# A minibinder on the strand surface of a PadR regulator

The surface this binder covers is a patch of β-strand with aromatic and small hydrophobic side chains, bordered by acidic residues and the ends of neighbouring helices. It belongs to a PadR family transcriptional regulator from Hungatella. The structures and binding effects described here, however plausible, are computed rather than measured.

Target sequence: MKYNKELLKGTTPMLVLTLLSTKDMYGYEIIKKMEEISNYSLSVKQGSLYPILHNLEEDGCLVAYWEETNSDRKKKFYHITDLGLKKLDYLINEWNHYSESIYSVINRKKIYD

Starting binder, a helical protein of 79 residues: GPSPQELLKRIRSDREGEEIFSRLFRAMLRFERGEVSLEEVRAEVRRFRRHFSSPEDFRELMRFMLSQAGAPGFAELAQ

Here is the predicted structure of the unmutated complex.
Amino acid sequence: MKYNKELLKGTTPMLVLTLLSTKDMYGYEIIKKMEEISNYSLSVKQGSLYPILHNLEEDGCLVAYWEETNSDRKKKFYHITDLGLKKLDYLINEWNHYSESIYSVINRKKIYD
Amino acid sequence: GPSPQELLKRIRSDREGEEIFSRLFRAMLRFERGEVSLEEVRAEVRRFRRHFSSPEDFRELMRFMLSQAGAPGFAELAQ
């Protein structure tokens, strides 16, 4: 199933911060974990992910740093900051409120006095 | 003087600066997790310090990096 790209684009920062709130990850690891957790119903391409990571870093929500992995190749890891955790809480609360508002309209088929 | 954010971006603008930053930040994170000693962090701080001519700029940047890493024990000793 292919989700609307604007909906996916709008929610991806919240999903990325959620994943990074559990541990530091590098970009490809974030993509893989998002797919696994969603039972492969969500797929974010590298071309979409890295601009989001860049914006979050510029906003102070992430700190990027390099670290060697098992293969002697350095990978760029991202660490969520305290500001990033606050942003995540805000985004989750905003989503919950927005979702409730949307469902109120969708479910208006019941009419009562 | 320049803000810590501006100083950090300038230092990280080349490969050497990025590597030195990454080494220190990793050490701060590992200290927070109990994985390395404070002396190991201090060694990385001394290595990082060599790249500054202004003691004031260094102190402000260290204070900023500490806030990013959440390492309260390091803050106490960095002063």
């Amino acid at each position: 199933m292919k989700y609307n790209k604007e909906l996916l684009k709008g929610t991806t920062p919240m999903l990325v911060l959620t994943l990074l709130s559990t541990k530091d990850m590098y970009g490809y690891e974030i993509i893989k974990k998002m797919e696994e957790i969603s039972n492969y119903s969500l797929s974010v391409k590298q071309g979409s992910l890295y601009p989001i990571l860049h914006n979050l870093e510029e906003d102070g929500c992430l700190v990027a740093y390099w670290e060697e992995t098992n293969s002697d190749r350095k990978k760029k890891f991202y660490h969520i900051t305290d500001l990033g955790l606050k942003k995540l809480d805000y985004l989750i609360n905003e989503w919950n409120h927005y979702s409730e508002s949307i469902y109120s309209v969708i479910n208006r088929k019941k009419i009562y006095d | 003087g320049p803000s810590p954010q501006e100083l950090l971006k300038r230092i990280r603008s080349d490969r050497e600066g990025e590597e030195i930053f990454s080494r220190l930040f990793r050490a701060m994170l590992r200290f927070e997790r109990g994985e390395v000693s404070l002396e190991e962090v201090r060694a990385e701080v001394r290595r990082f310090r060599r790249h500054f001519s202004s003691p004031e700029d260094f102190r402000e940047l260290m204070r900023f990096m500490l806030s990013q890493a959440g390492a309260p024990g390091f803050a106490e000793l960095a002063q």

The binder's second helix lies along the target strand running from Val63 to Glu67, with its first and fourth helices contributing from the sides. At each step, a script makes a few replacements in the working design, the best so far. Residues belong to the binder unless identified as the target's.

## Step 1: F25M, R30D, R33Q

All three sites are in helix 2. Phe25 packs against the target's Val63, Tyr65 and His79, Arg30 forms a salt bridge with its Glu67, and Arg33 grazes its Asp24. The predicted binding call is a large loss.

No reliable pose emerges. Losing an aromatic ring and putting an acid opposite an acid could both hurt, but their effects cannot be separated.

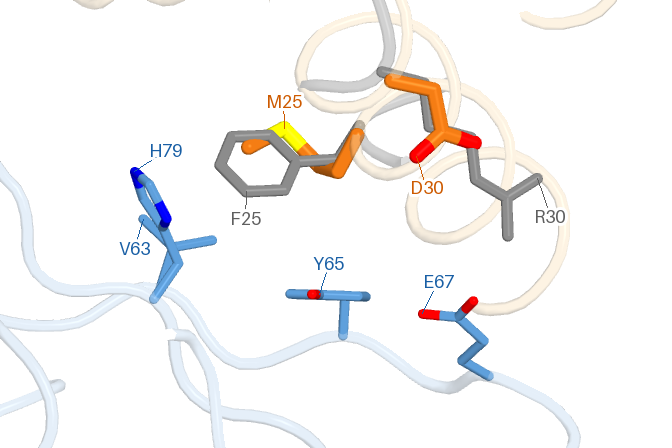
F25M and R30D laid onto the earlier pose near the target's Val63, Tyr65, Glu67 and His79, with old side chains gray, new ones orange and target residues blue. Dashes in these pictures mark polar contacts in a single prediction; the discussion ignores those that don't recur across predictions.

## Step 2: E18L, F21W, F25N

In helix 2, Glu18 packs on and hydrogen-bonds to the target's Trp66, Phe21 rests on its Val63, and Phe25 covers Val63, Tyr65 and His79. Relative to the working design, predicted binding deteriorates sharply.

The binder has no trustworthy placement. Leucine cannot make the side-chain hydrogen bond, tryptophan may be too bulky, and asparagine offers little hydrophobic surface.

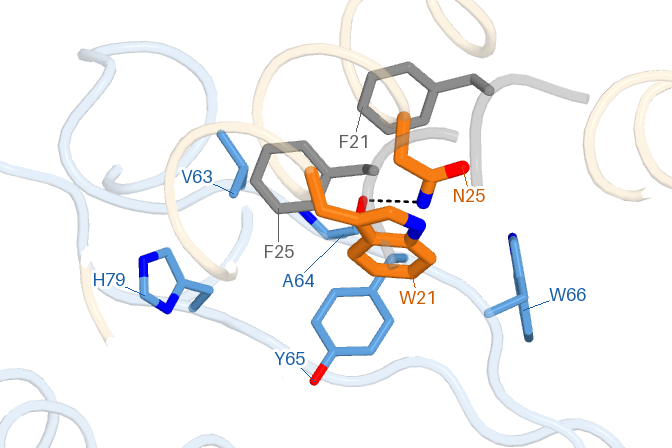
F25N and F21W beside the target's Val63, Tyr65, Trp66 and His79.

## Step 3: L8Q, R12Q, V45A

Arg12 in helix 1 hydrogen-bonds to the backbone of the target's Ala64. Leu8, in the same helix, and Val45 in helix 3 make no steady target contact. We'd expect this variant to bind far more weakly.

Its pose is uncertain. Glutamine lacks arginine's reach and charge, though the other replacements might also loosen the binder's fold.

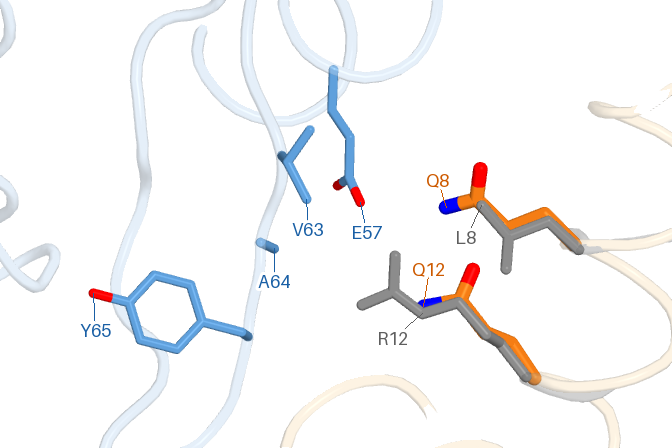
R12Q and L8Q laid onto the earlier pose near the target's Glu57, Val63, Ala64 and Tyr65.

## Step 4: E18K, F25A, R26E

Alongside Glu18 and Phe25, this step changes helix 2's Arg26, which packs on the target's Tyr65 and Glu67 and hydrogen-bonds to its Trp66 backbone. The computed verdict is a large loss.

No dependable complex appears. Alanine removes the ring, and neither charge reversal is likely to preserve the original hydrogen bond.

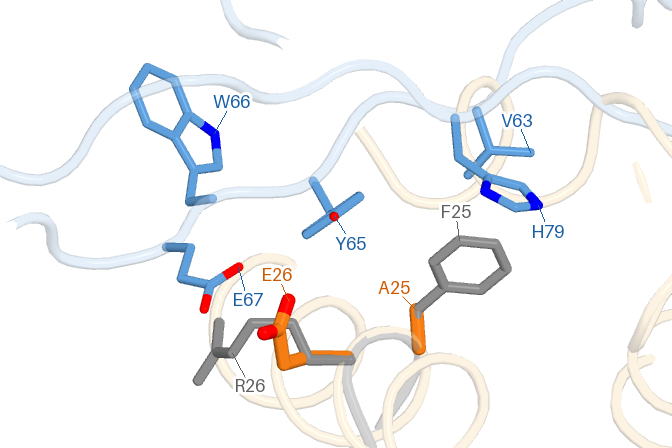
R26E and F25A laid onto the earlier pose near the target's Val63, Tyr65, Trp66, Glu67 and His79.

## Step 5: E18R, R33S

Both sites are in helix 2, Glu18 against the target's Trp66 and Arg33 just reaching its Asp24. The predicted call is a heavy loss.

The pose is again unresolved. With Arg33 so peripheral, I suspect position 18: arginine cannot accept a hydrogen bond from tryptophan as a carboxylate can.

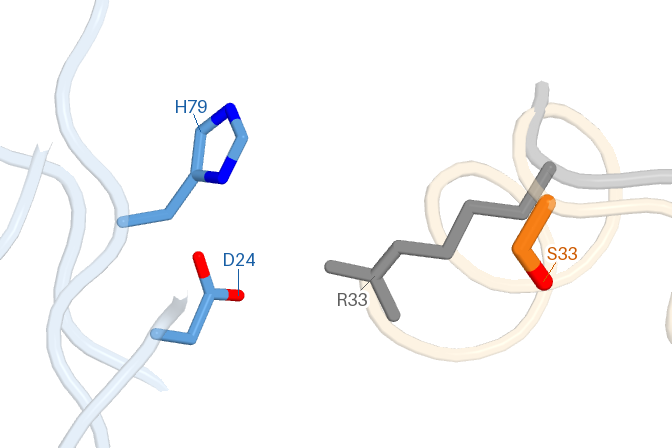
R33S laid onto the earlier pose near the target's Asp24 and His79.

## Step 6: D57E, S67R

In helix 4, Asp57 has no steady target contact and Ser67 brushes the target's Asp82. Predicted binding improves, and both replacements enter the working design.

The binder's new Glu57 stays clear of the target, and Arg67 still only brushes Asp82. Charge attraction may help, but the contacts do not establish a cause.

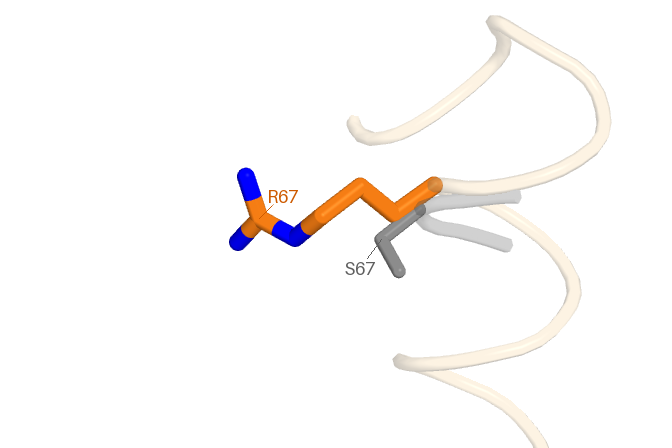
S67R, with no target residue close enough to be drawn.

## Step 7: F48L, F52M

Phe48 in helix 3 and Phe52 in the following loop make no steady target contact. We'd expect weaker binding than the working design's.

Neither new side chain engages the target, yet helix 4's contacts change. Arg67 gains a salt bridge with the target's Asp82, while Gln68 hydrogen-bonds to that residue's backbone and loses its packing on the target's Val63. The phenylalanines may support the fold that positions this helix.

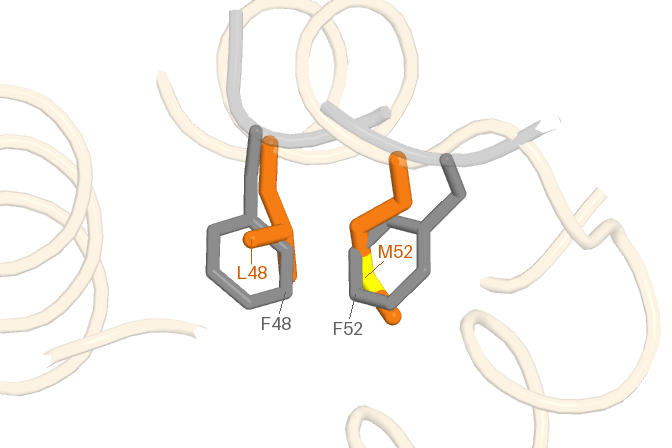
F48L and F52M, with no target residue close enough to be drawn.

## Step 8: Q5N, F21Y

Gln5 in helix 1 has no steady target contact, whereas Phe21 packs on the target's Val63. The computed verdict is a loss.

Asn5 makes no steady contact either, and Tyr21 only skims the target's Val63 and Ala64. The added hydroxyl may keep the ring from seating on this nonpolar spot.

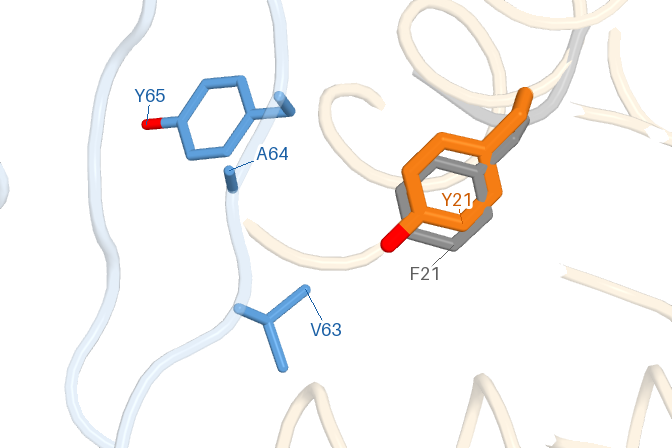
F21Y beside the target's Val63, Ala64 and Tyr65.

## Step 9: F21L, Q68L

Phe21 and helix 4's Gln68 both pack on the target's Val63, and Gln68 now also meets its Thr81. The predicted call is a large loss.

There is no convincing pose. Both leucines are hydrophobic, so shape, or glutamine's polar tip, probably matters here.

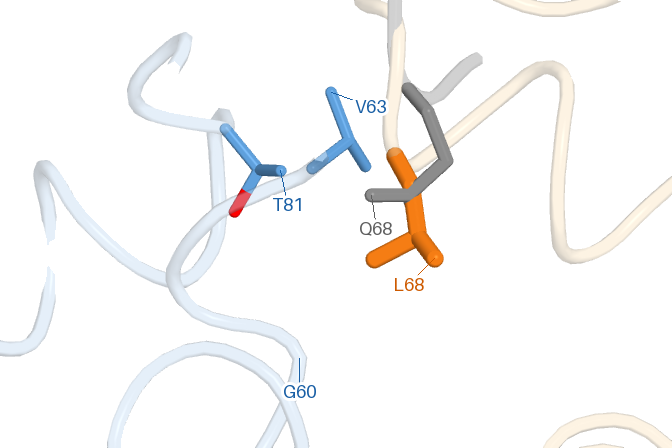
Q68L beside the target's Gly60, Val63 and Thr81.

## Step 10: R26F, A69N

Arg26 lies across the target's Tyr65 and Glu67 and bonds to its Trp66 backbone; Ala69 in helix 4 lightly touches its His79. Predicted binding deteriorates severely.

The complex cannot be placed reliably. Like glutamate earlier, phenylalanine lacks arginine's positive charge and hydrogen-bond donors, although Asn69 may contribute.

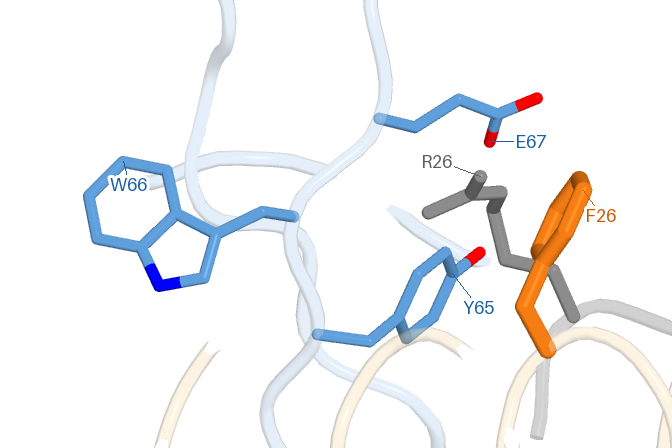
R26F beside the target's Tyr65, Trp66 and Glu67.

## Step 11: R67E, A69R

In helix 4, Arg67 and Ala69 make glancing contact with the target's Asp82 and His79, respectively. We'd expect this variant to bind more weakly.

Arg69 packs on and hydrogen-bonds to the target's His79, but Gln68 loses contact with its Val63. The binder's new Glu67 remains near the target's Asp82, where repulsion may outweigh the added contacts.

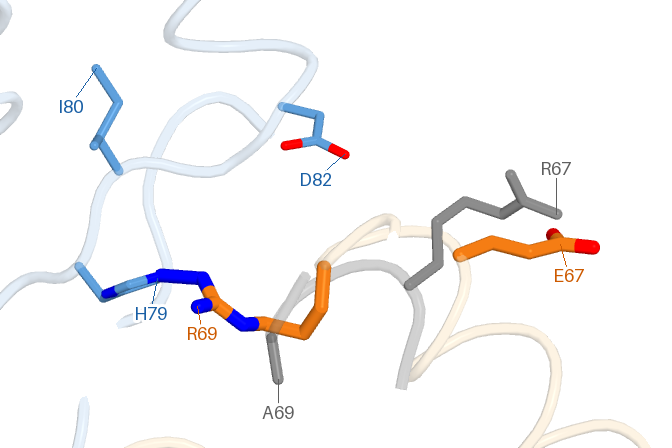
A69R and R67E near the target's His79, Ile80 and Asp82.

## Step 12: E18D, F64Y, A71L

Glu18 currently packs on the target's Trp66. Phe64 in helix 4 and Ala71 in the following loop have no steady target contact. The computed verdict is a gain, and all three are carried forward.

Asp18 hydrogen-bonds to the target's Trp66, Tyr64 grazes its Gly60, Val63 and Thr81, and Leu71 stays out of the interface. The shorter acid may be better placed, though credit cannot be divided.

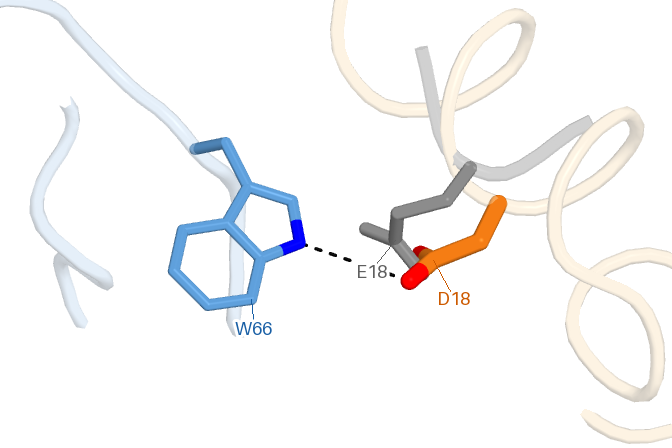
E18D beside the target's Trp66.

## Step 13: D18P, F21A

Asp18 bonds to the target's Trp66, and Phe21, a turn further along helix 2, covers its Val63. The predicted call is a large loss.

No credible pose remains. Proline removes the carboxylate and may distort the helix, while alanine probably leaves a gap.

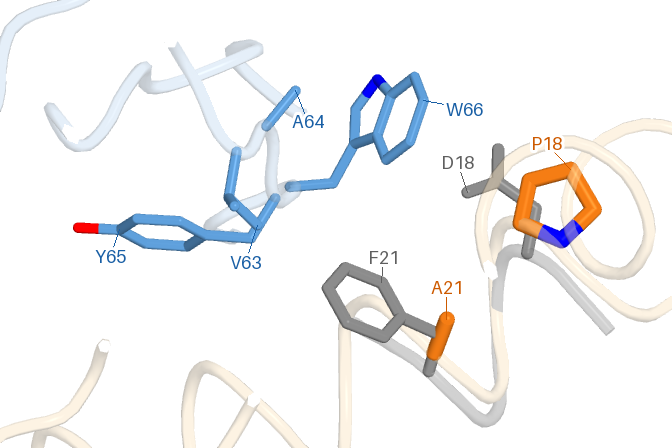
F21A and D18P beside the target's Val63, Ala64, Tyr65 and Trp66.

## Step 14: R12K, R30A, Y64L

Arg12 bonds to the target's Ala64 backbone, Arg30 pairs with its Glu67, and Tyr64 skims its Gly60, Val63 and Thr81. Predicted binding is essentially unchanged, so the working design stands.

Lys12 keeps the backbone bond and adds a salt bridge to the target's Glu57, while Asp18 gains packing on its Trp66. Ala30 and Leu64 make no steady contact. Either the lost contacts are dispensable or the new ones compensate.

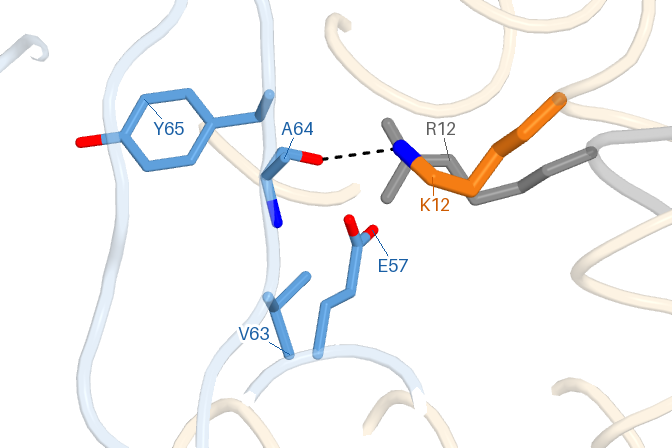
R12K beside the target's Glu57, Val63, Ala64 and Tyr65.

## Step 15: R12Q, E44A, R63A

Of these, only Arg12 steadily contacts the target, at its Ala64 backbone; Glu44 is in helix 3 and Arg63 in helix 4. We'd expect much weaker binding.

The pose becomes unreliable. Glutamine at position 12 has now accompanied a large predicted loss with different partners, whereas lysine was tolerated, suggesting a need for a long, positive side chain.

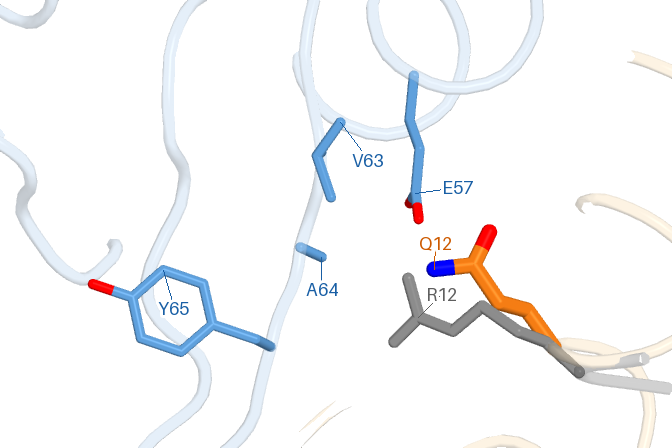
R12Q laid onto the earlier pose near the target's Glu57, Val63, Ala64 and Tyr65.

## Step 16: Q5L, S13A

In helix 1, Gln5 now brushes the target's Gly60, and Ser13 has no steady target contact. The computed verdict is a gain, and both replacements are kept.

Leu5 packs on the target's Gly60, whose missing side chain leaves room for a close approach. Ala13 makes no steady contact but may stabilize the helix.

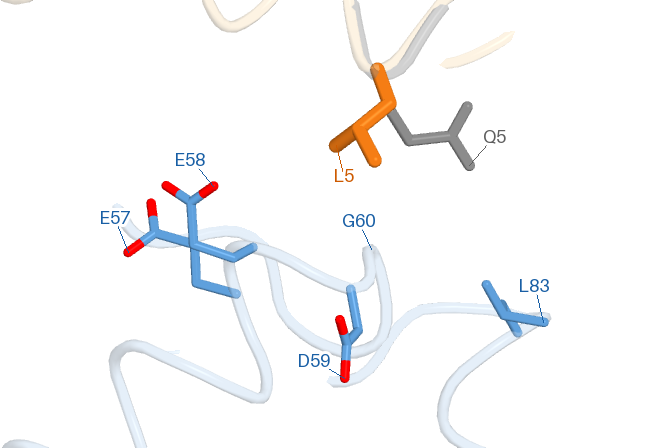
Q5L beside the target's Glu57, Glu58, Asp59, Gly60 and Leu83.

## Step 17: S3T, Q79D

Ser3 and Gln79 lie in loops at opposite ends of the binder, without steady target contacts. The predicted call is no appreciable change, and neither is kept.

Both new residues likewise stay off the target, which fits the outcome.

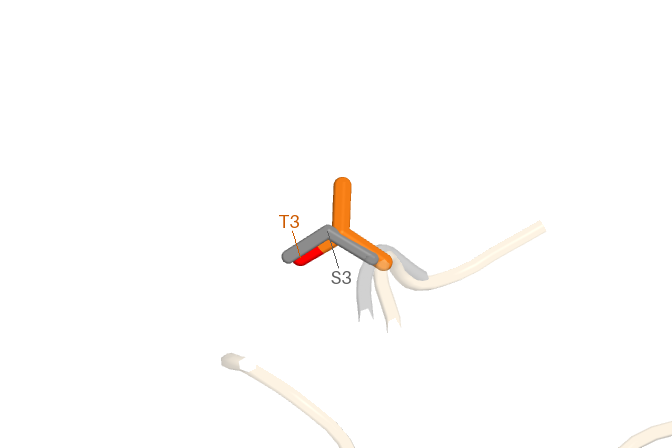
S3T, with no target residue close enough to be drawn.

## The best design

The best design comes from step 16 and carries Q5L, S13A, E18D, D57E, F64Y, S67R and A71L. It is predicted to bind far better than the starting design, with a confidently modelled interface.

Final sequence: GPSPLELLKRIRADREGDEIFSRLFRAMLRFERGEVSLEEVRAEVRRFRRHFSSPEEFRELMRYMLRQAGLPGFAELAQ

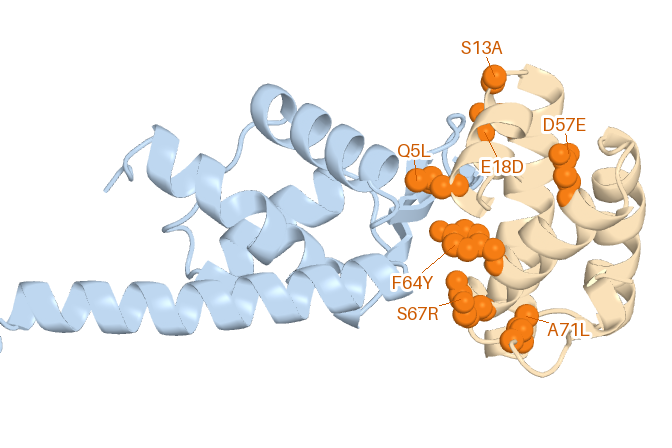
The final complex, with the target pale blue, the binder pale orange and side chains differing from the start as orange spheres.

## What this target wants

The predictions favor a helix laid along the target's strand, with Phe21 on the target's Val63 and Phe25 across its Val63, Tyr65 and His79. Ser22 and Arg26 pack against that strand and hydrogen-bond to the target's Trp66 backbone, while an acid at position 18 engages the same tryptophan. Ser22 is never varied, nor are Leu29 on the target's Tyr65 or the salt bridges from Lys9 and Glu19 to its Glu58 and Lys74.

Around this centre, the predictions favor arginine or lysine at position 12, reaching the target's Glu57 and Ala64 backbone, and arginine at 67, which forms a salt bridge with its Asp82 in the final model. Leu5 suits the target's Gly60, and Gln68 packs on its Thr81 while hydrogen-bonding at its His79 and Asp82. Arg30's salt bridge appears more negotiable.

They disfavor replacing Phe21, Phe25 or Arg26, losing the acid at 18 or the positive charge at 12, placing acids opposite the target's Glu67 or Asp82, and trimming Phe48 and Phe52 behind the interface. Since every step combines replacements, each preference for a single position remains an inference.